# Designing a minibinder for a VanZ family protein

An arginine on the target's first helix touches both helices of the binder, marking where a charged patch meets a long hydrophobic surface. The target is a VanZ family protein from Halomicroarcula, and the binder has 65 residues.

Target sequence: MPSQEATADARWRRVLTVGVVLLVGSLVPSPFDRHEAFDTYGPDKWLHFVGHVAFAVTLADAFAADGTANPISGGGALCGSVLLGLAVGYLQQYVPGRVPERADLVAGVLGSMLGVGWWYRSTE

Starting binder: SWYHNLTKALIEYLVVGKMDNAVEAFIEDAKENGEPGVEEGEAILAALDDRLDELEAELFAILAA

The predicted pose of the binder on its target:
């Protein structure tokens, strides 16, 4: 069926959407309507964790839809998600009102690992 | 809060996306093997695609808030 390319395109769109959400959600200064973000670091950690789970799973699905072998799809997704988290952490130092935190990186790494692990289990 | 709303929408986006992928795989397998269920599967896929579009709009609306 010729829909293999259409399937892959839809999955890459979802990678882009999740990536933009994670990037913007992690970097946007929130001085006006998000006072509780600085009062409760817990919600911020959940976004990093959930965002990286979603990104890693979606990225692995996109690689697999392009025909990439499963070990490489999962490994590539893990590396890609972790690298995105490092890039976000680096960029946060330039964003007014945001402070890079090691806990955000840890949450992102754990989310990436869970996402890829879940992805590997579901493709067996 | 903003983070909670964003996180909740993102979770649903992931789950509906996985459902969409599974239905796509079912449809392709049914077409390839001449099995029934293609029309029903395509209707479900259209509903899931519509939900994904709604969730994308919701995600970007939350980001812009």
């Amino acid at each position: 069926m010729p829909s293999q390319e259409a399937t892959a395109d839809a999955r890459w769109r979802r990678v882009l959407t999740v990536g933009v959400v994670l990037l913007v959600g992690s970097l946007v200064p929130s001085p006006f309507d998000r006072h509780e973000a600085f009062d409760t670091y817990g919600p911020d950690k959940w976004l990093h964790f959930v965002g990286h789970v979603a990104f890693a799973v979606t990225l692995a699905d996109a690689f697999a839809a392009d025909g990439t072998a499963n070990p490489i799809s999962g490994g590539g997704a893990l590396c890609g998600s972790v690298l995105l988290g490092l890039a976000v952490g680096y960029l946060q130092q330039y964003v007014p009102g945001r402070v890079p935190e090691r806990a955000d990186l840890v949450a992102g790494v754990l989310g990436s690992m869970l996402g890829v692990g879940w992805w590997y289990r579901s493709t067996e | 809060s903003w983070y909670h709303n964003l996180t909740k929408a993102l979770i649903e986006y992931l789950v509906v996306g996985k459902m969409d992928n599974a239905v796509e795989a079912f449809i392709e397998d049914a077409k390839e093997n001449g099995e029934p269920g293609v029309e029903e599967g395509e209707a479900i896929l259209a509903a899931l695609d519509d939900r994904l579009d709604e969730l994308e709009a919701e995600l970007f609306a939350i980001l812009a808030a």

All structures and outcomes here come from computer predictions, not measurements. Each variant carries swaps in the binder and is compared with the parent, the best design so far.

## The middle of the first helix

Q: What follows from S to T at position 1 and E to K at 24?

A: Predicted affinity falls, and the variant has no reliable pose. Binder S1, at the tip, has no steady contact, while E24 forms a salt bridge with target R11. Lysine may repel that arginine, though neither swap is tested alone.

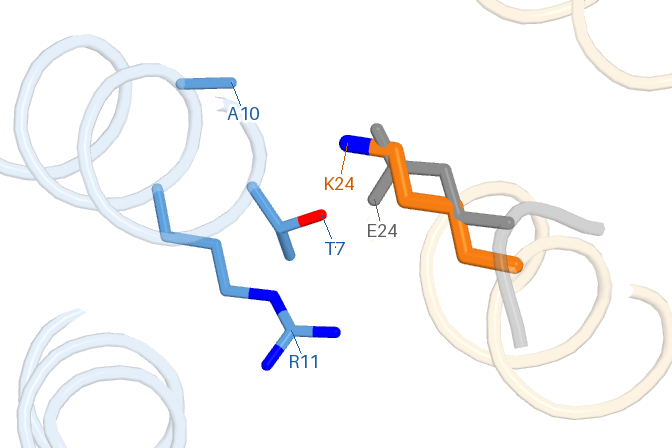
E24K near target T7, A10 and R11, with the old side chain gray, the new one orange and target residues blue. Each close-up shows one of several predicted models, with close polar atoms joined by dashes; some don't hold up in repeat predictions, and the text doesn't count them.

Q: How about Y to N at position 13 with E to Q at 28?

A: The pair is predicted to be strongly deleterious, and its placement is uncertain. In the parent, Y13 rests against target R14, T17 and V18, and E28 against target M1. Small, polar asparagine probably covers the tyrosine's patch poorly.

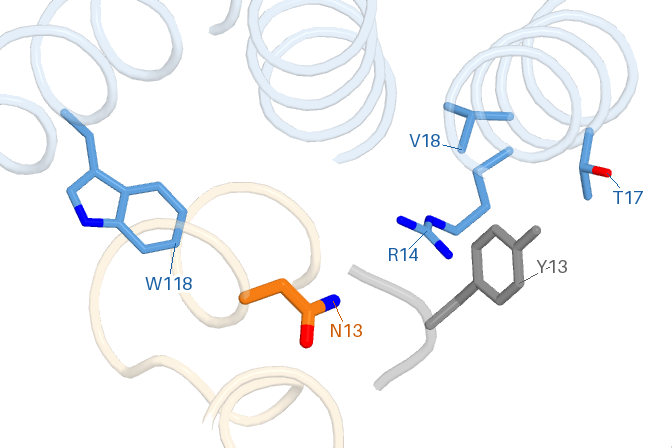
Y13N, laid onto the parent's pose, with target R14, T17, V18 and W118.

Q: And Y to L at position 13, again with E to Q at 28?

A: This is predicted to be neutral, so the parent stays. Binder L13 only grazes target V18, and Q28 has no lasting contact. Because this variant and the previous one differ only at 13, asparagine accounts for the gap. The position seems to need hydrophobic character more than a ring.

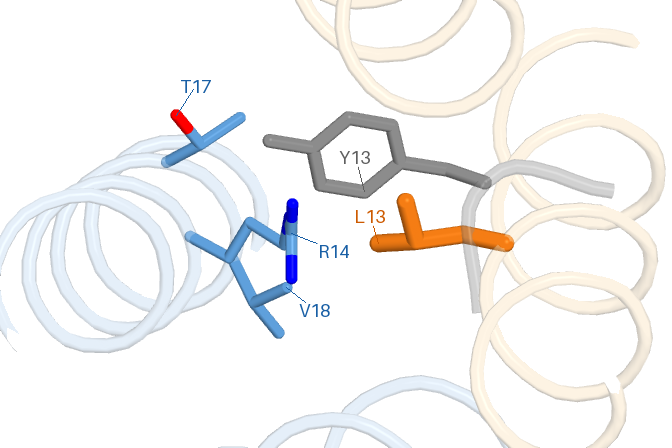
Y13L with target R14, T17 and V18.

## The tryptophan patch and the second helix

Q: What comes of L to T at position 14, K to R at 18 and I to E at 44?

A: Predicted affinity rises, and this becomes the parent. On the first helix, T14 keeps leucine's contacts with target A54 and W118 but loses V57. Binder R18, like lysine, touches target V57 and pairs with D61, but also lies against W118 and W119 and hydrogen-bonds to S122. Arginine's flat, charged tip suits such aromatic and polar surroundings. Position 44, on the second helix, has no steady contact either way. No swap can claim the gain alone.

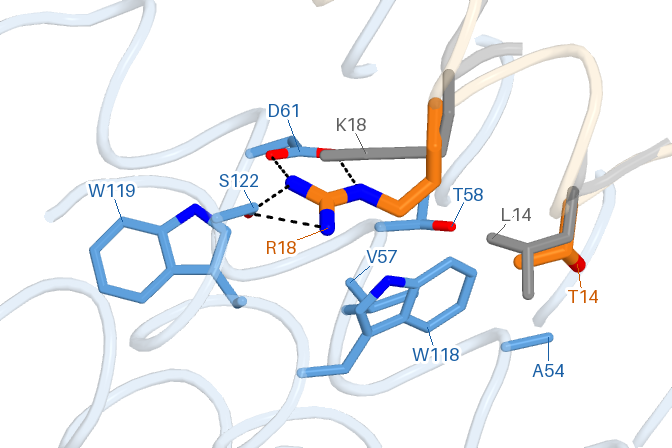
K18R and L14T with target A54, V57, D61, W118, W119 and S122.

Q: What about R to K at position 18 with L to M at 59?

A: The combination is predicted to be deleterious. Binder K18 retains arginine's partners except target W119, while M59, on the second helix, touches target V21 as leucine does. The lost tryptophan contact may matter, but methionine could also contribute.

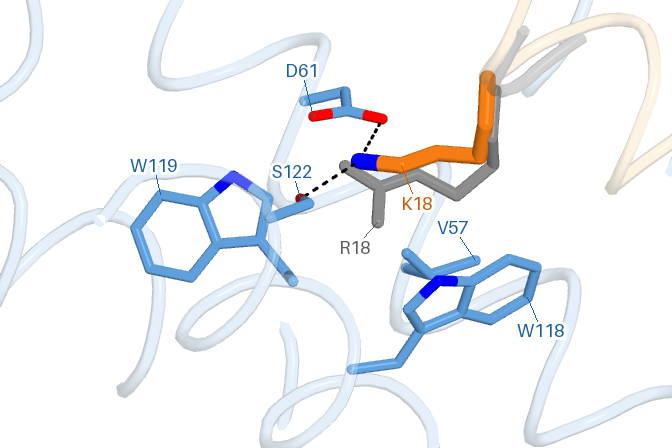
R18K with target V57, D61, W118, W119 and S122.

Q: How does the second helix take E to H at position 56 and L to I at 59?

A: Predicted affinity holds steady, and the parent is kept. Binder H56 gives up a salt bridge with target R13 and just brushes T17, while I59 moves from target V21 to T17. The bridge appears dispensable.

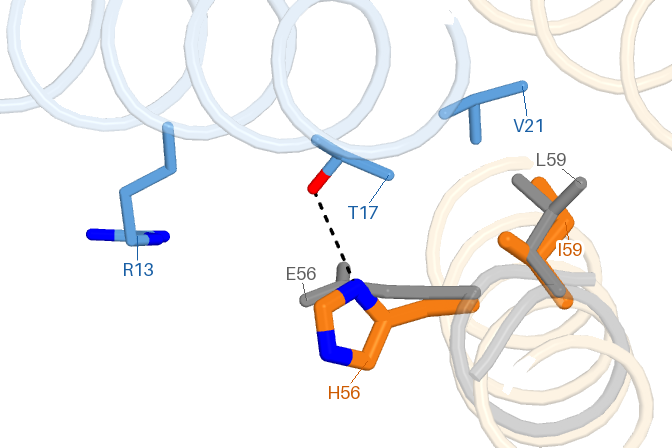
E56H and L59I with target R13, T17 and V21.

Q: What if R to K at position 18 joins L to E at 59 and L to I at 63?

A: Predicted affinity falls sharply. The pose shifts, and binder K18 again misses target W119. Binder I63 still touches target V21 and V24, and E59 still touches V21. A charge against that valine is a plausible cost, though it is not isolated.

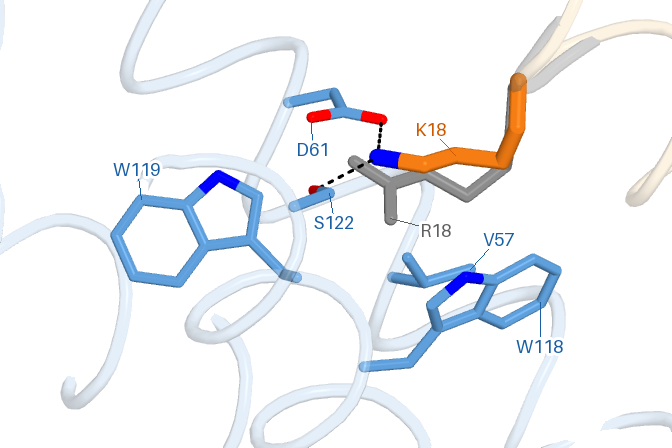
R18K with target V57, D61, W118, W119 and S122.

## Along the hydrophobic face

Q: What happens with L to I at position 10 and G to K at 17?

A: A large drop in affinity is predicted. The binder shifts, and I10 keeps target V21 but trades V18 and A54 for V50. Glycine at 17 hardly touches target R14, whereas lysine reaches V57, T58 and D61. Despite pairing with D61, it sits near the like charges of target R11 and R14. Either that repulsion or isoleucine's branched shape could disturb the fit.

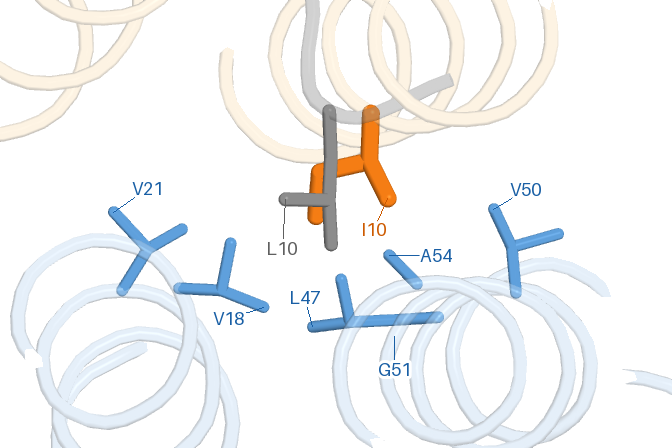
L10I with target V18, V21, V50 and A54.

Q: What is the effect of Y to F at position 3 and L to M at 63?

A: The swaps are predicted to be neutral and are not kept. Near the binder's start, F3 preserves packing against target P43, D44 and L47 but cannot hydrogen-bond to R98. Near its end, M63 adds target V20 to V21 and V24. The ring seems to matter more than its hydroxyl.

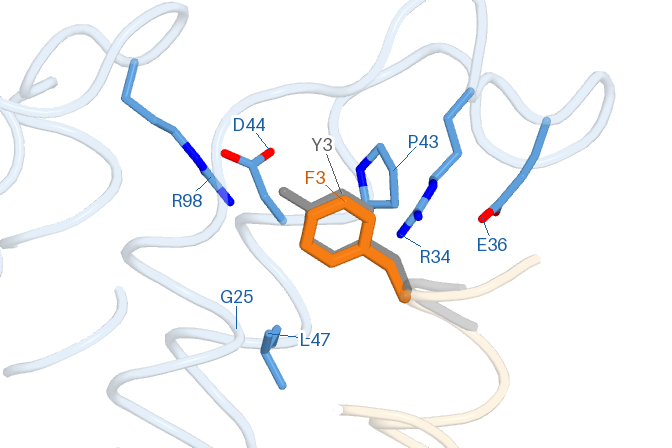
Y3F with target P43, D44, L47 and R98.

Q: And Y to F at position 3 with G to L at 17 and L to Q at 63?

A: Here predicted affinity falls. Binder F3 again lacks the bond to target R98, though it adds D33. Binder L17 presses on target R14 and T58, and N21 loses its hydrogen bond to R14. Binder Q63 stays against target V21 and V24, bonding to the V21 backbone. Since F3 is tolerated above, bulk at 17 or polarity at 63 is the likelier cause.

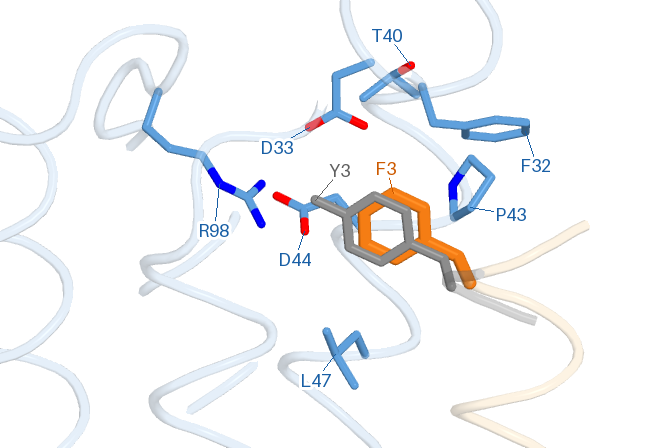
Y3F with target D33, P43, D44, L47 and R98.

Q: How do E to K at position 24, L to F at 52 and E to D at 56 fare?

A: Together they are predicted to be deleterious. Binder K24 touches target T7, but puts a like charge beside R11 in place of a salt bridge. Binder F52 leans on target R14 as leucine does, and D56 exchanges the bridge to target R13 for a hydrogen bond to T17. Both variants with K24 lose ground, which suggests repulsion.

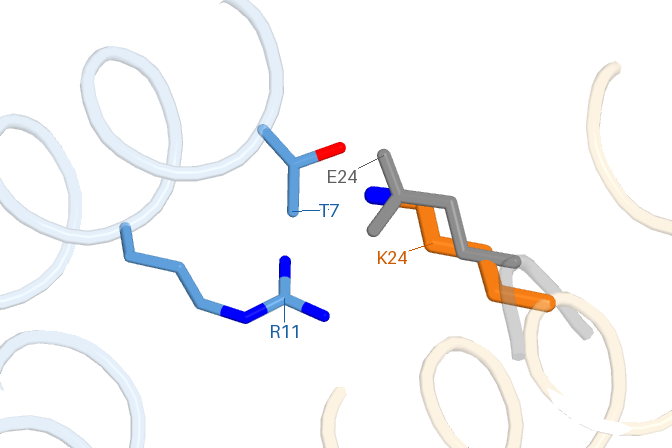
E24K with target T7 and R11.

Q: What results from T to V at position 7 and L to Y at 59?

A: Predicted affinity drops steeply. Binder V7 adds target W46 and L47 to threonine's V50, and Y59 adds target T17 to V21. Yet binder L52, F60 and L63 lose contact with target R14, T17 and V21, respectively. The bulky tyrosine may push the second helix away.

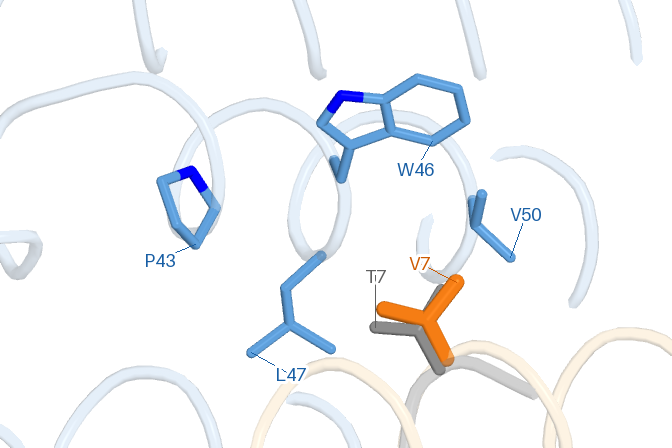
T7V with target P43, W46, L47 and V50.

Q: What about T to M at position 7, N to Y at 21 and L to Y at 52?

A: This set is predicted to be deleterious. Binder M7 leaves target V50 for W46 and L47, while Y52 remains on target R14. Binder N21 hydrogen-bonds to target R11, R14 and D61, whereas Y21 touches only target T123. Losing that network is a likely cost, though the other swaps may share the blame.

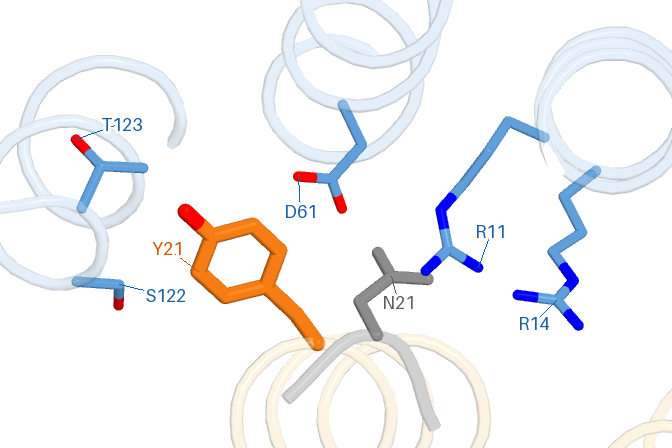
N21Y with target R11, R14, D61, S122 and T123.

## The charged patch and its flanks

Q: What follows from D to A at position 20 and E to R at 56?

A: Predicted affinity is essentially unchanged, so the parent stays. Binder A20 loses aspartate's salt bridge with target R14. Binder R56 loses the bridge with target R13 and rests on T17. Neither charge pair looks essential.

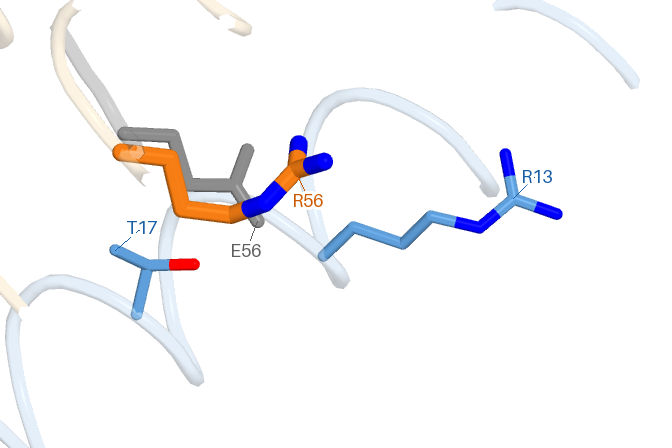
E56R with target R13 and T17.

Q: How about A to D at position 25 and E to I at 28?

A: These swaps are predicted to be beneficial and are carried forward. Neither first-helix position has a steady contact in the parent. Now D25 forms a salt bridge with target R11, I28 skims target T7, and binder N21 gains a backbone hydrogen bond with R11. Another acid beside that arginine plausibly helps, though I28 may too.

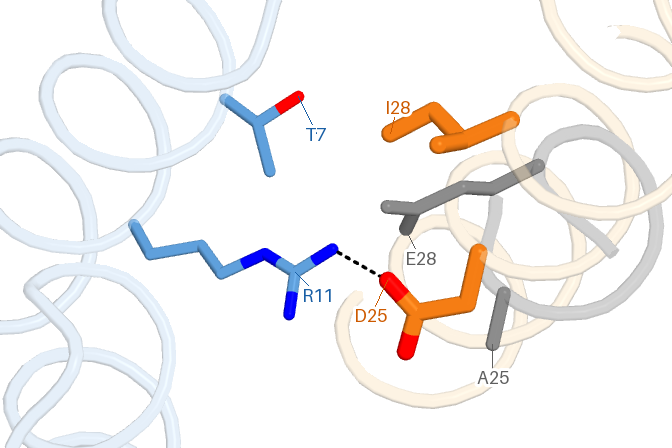
A25D and E28I with target T7 and R11.

Q: What comes of D to N at position 20 and K to R at 31?

A: Predicted affinity rises, giving a new parent. Binder N20 gives up the salt bridge and barely meets target R14. Further along the first helix, R31 lies against target M1, just as lysine does. These contacts do not explain the gain.

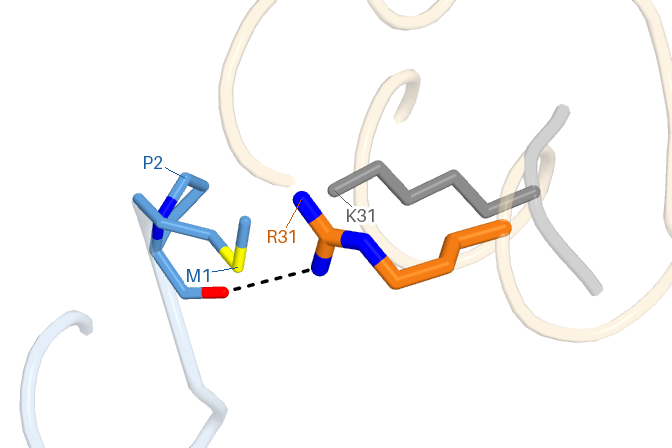
K31R with target M1 and P2.

Q: What happens with L to A at position 6 and E to Q at 56?

A: The pair is predicted to be deleterious. Binder L6 packs against target V21 and L47, while alanine scarcely reaches L47. In this parent E56 packs on and hydrogen-bonds to target T17, which Q56 only grazes. Since 56 tolerates histidine and arginine, lost leucine packing is the likelier cause.

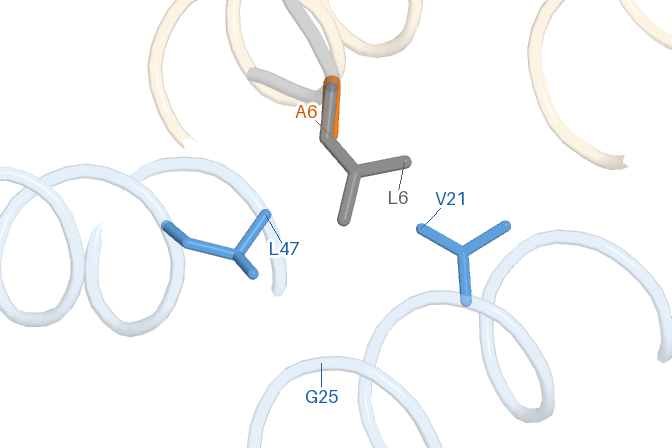
L6A with target V21, G25 and L47.

## What this target wants

The best design carries T14, R18, N20, D25, I28, R31 and E44. Its predicted affinity is far above that of the start, and its interface is modelled with confidence.

Final binder: SWYHNLTKALIEYTVVGRMNNAVEDFIIDARENGEPGVEEGEAELAALDDRLDELEAELFAILAA

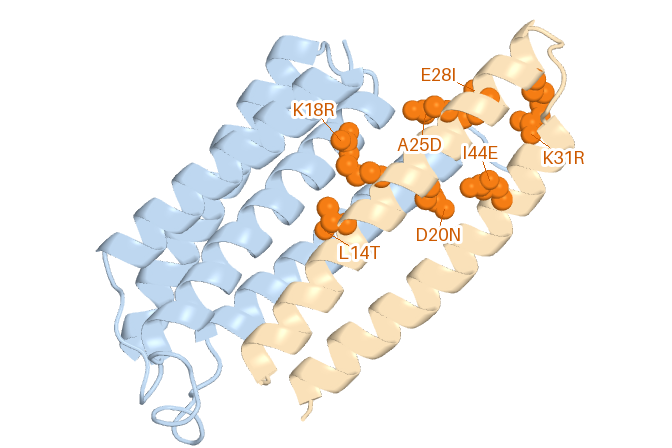
The final complex, with the target pale blue, the binder pale orange and side chains changed from the start as orange spheres.

The predictions favor a hydrophobic first-helix face: an aromatic ring at binder position 3, leucines at 6 and 10 around target V21, and tyrosine or leucine at 13. On the second helix, they favor moderately sized hydrophobic residues at 59 and 63.

At the polar end, they favor binder R18 against target D61 and the tryptophans, with T14 alongside. They also favor N21 linking target R11, R14 and D61, and acids at 24 and 25 facing R11. Binder positions 20 and 56 need no salt bridge.

The predictions argue against asparagine at 13 and, less firmly because swaps come in groups, against lysine at 24, large residues at 17, tyrosine at 21, alanine at 6, and glutamate or tyrosine at 59.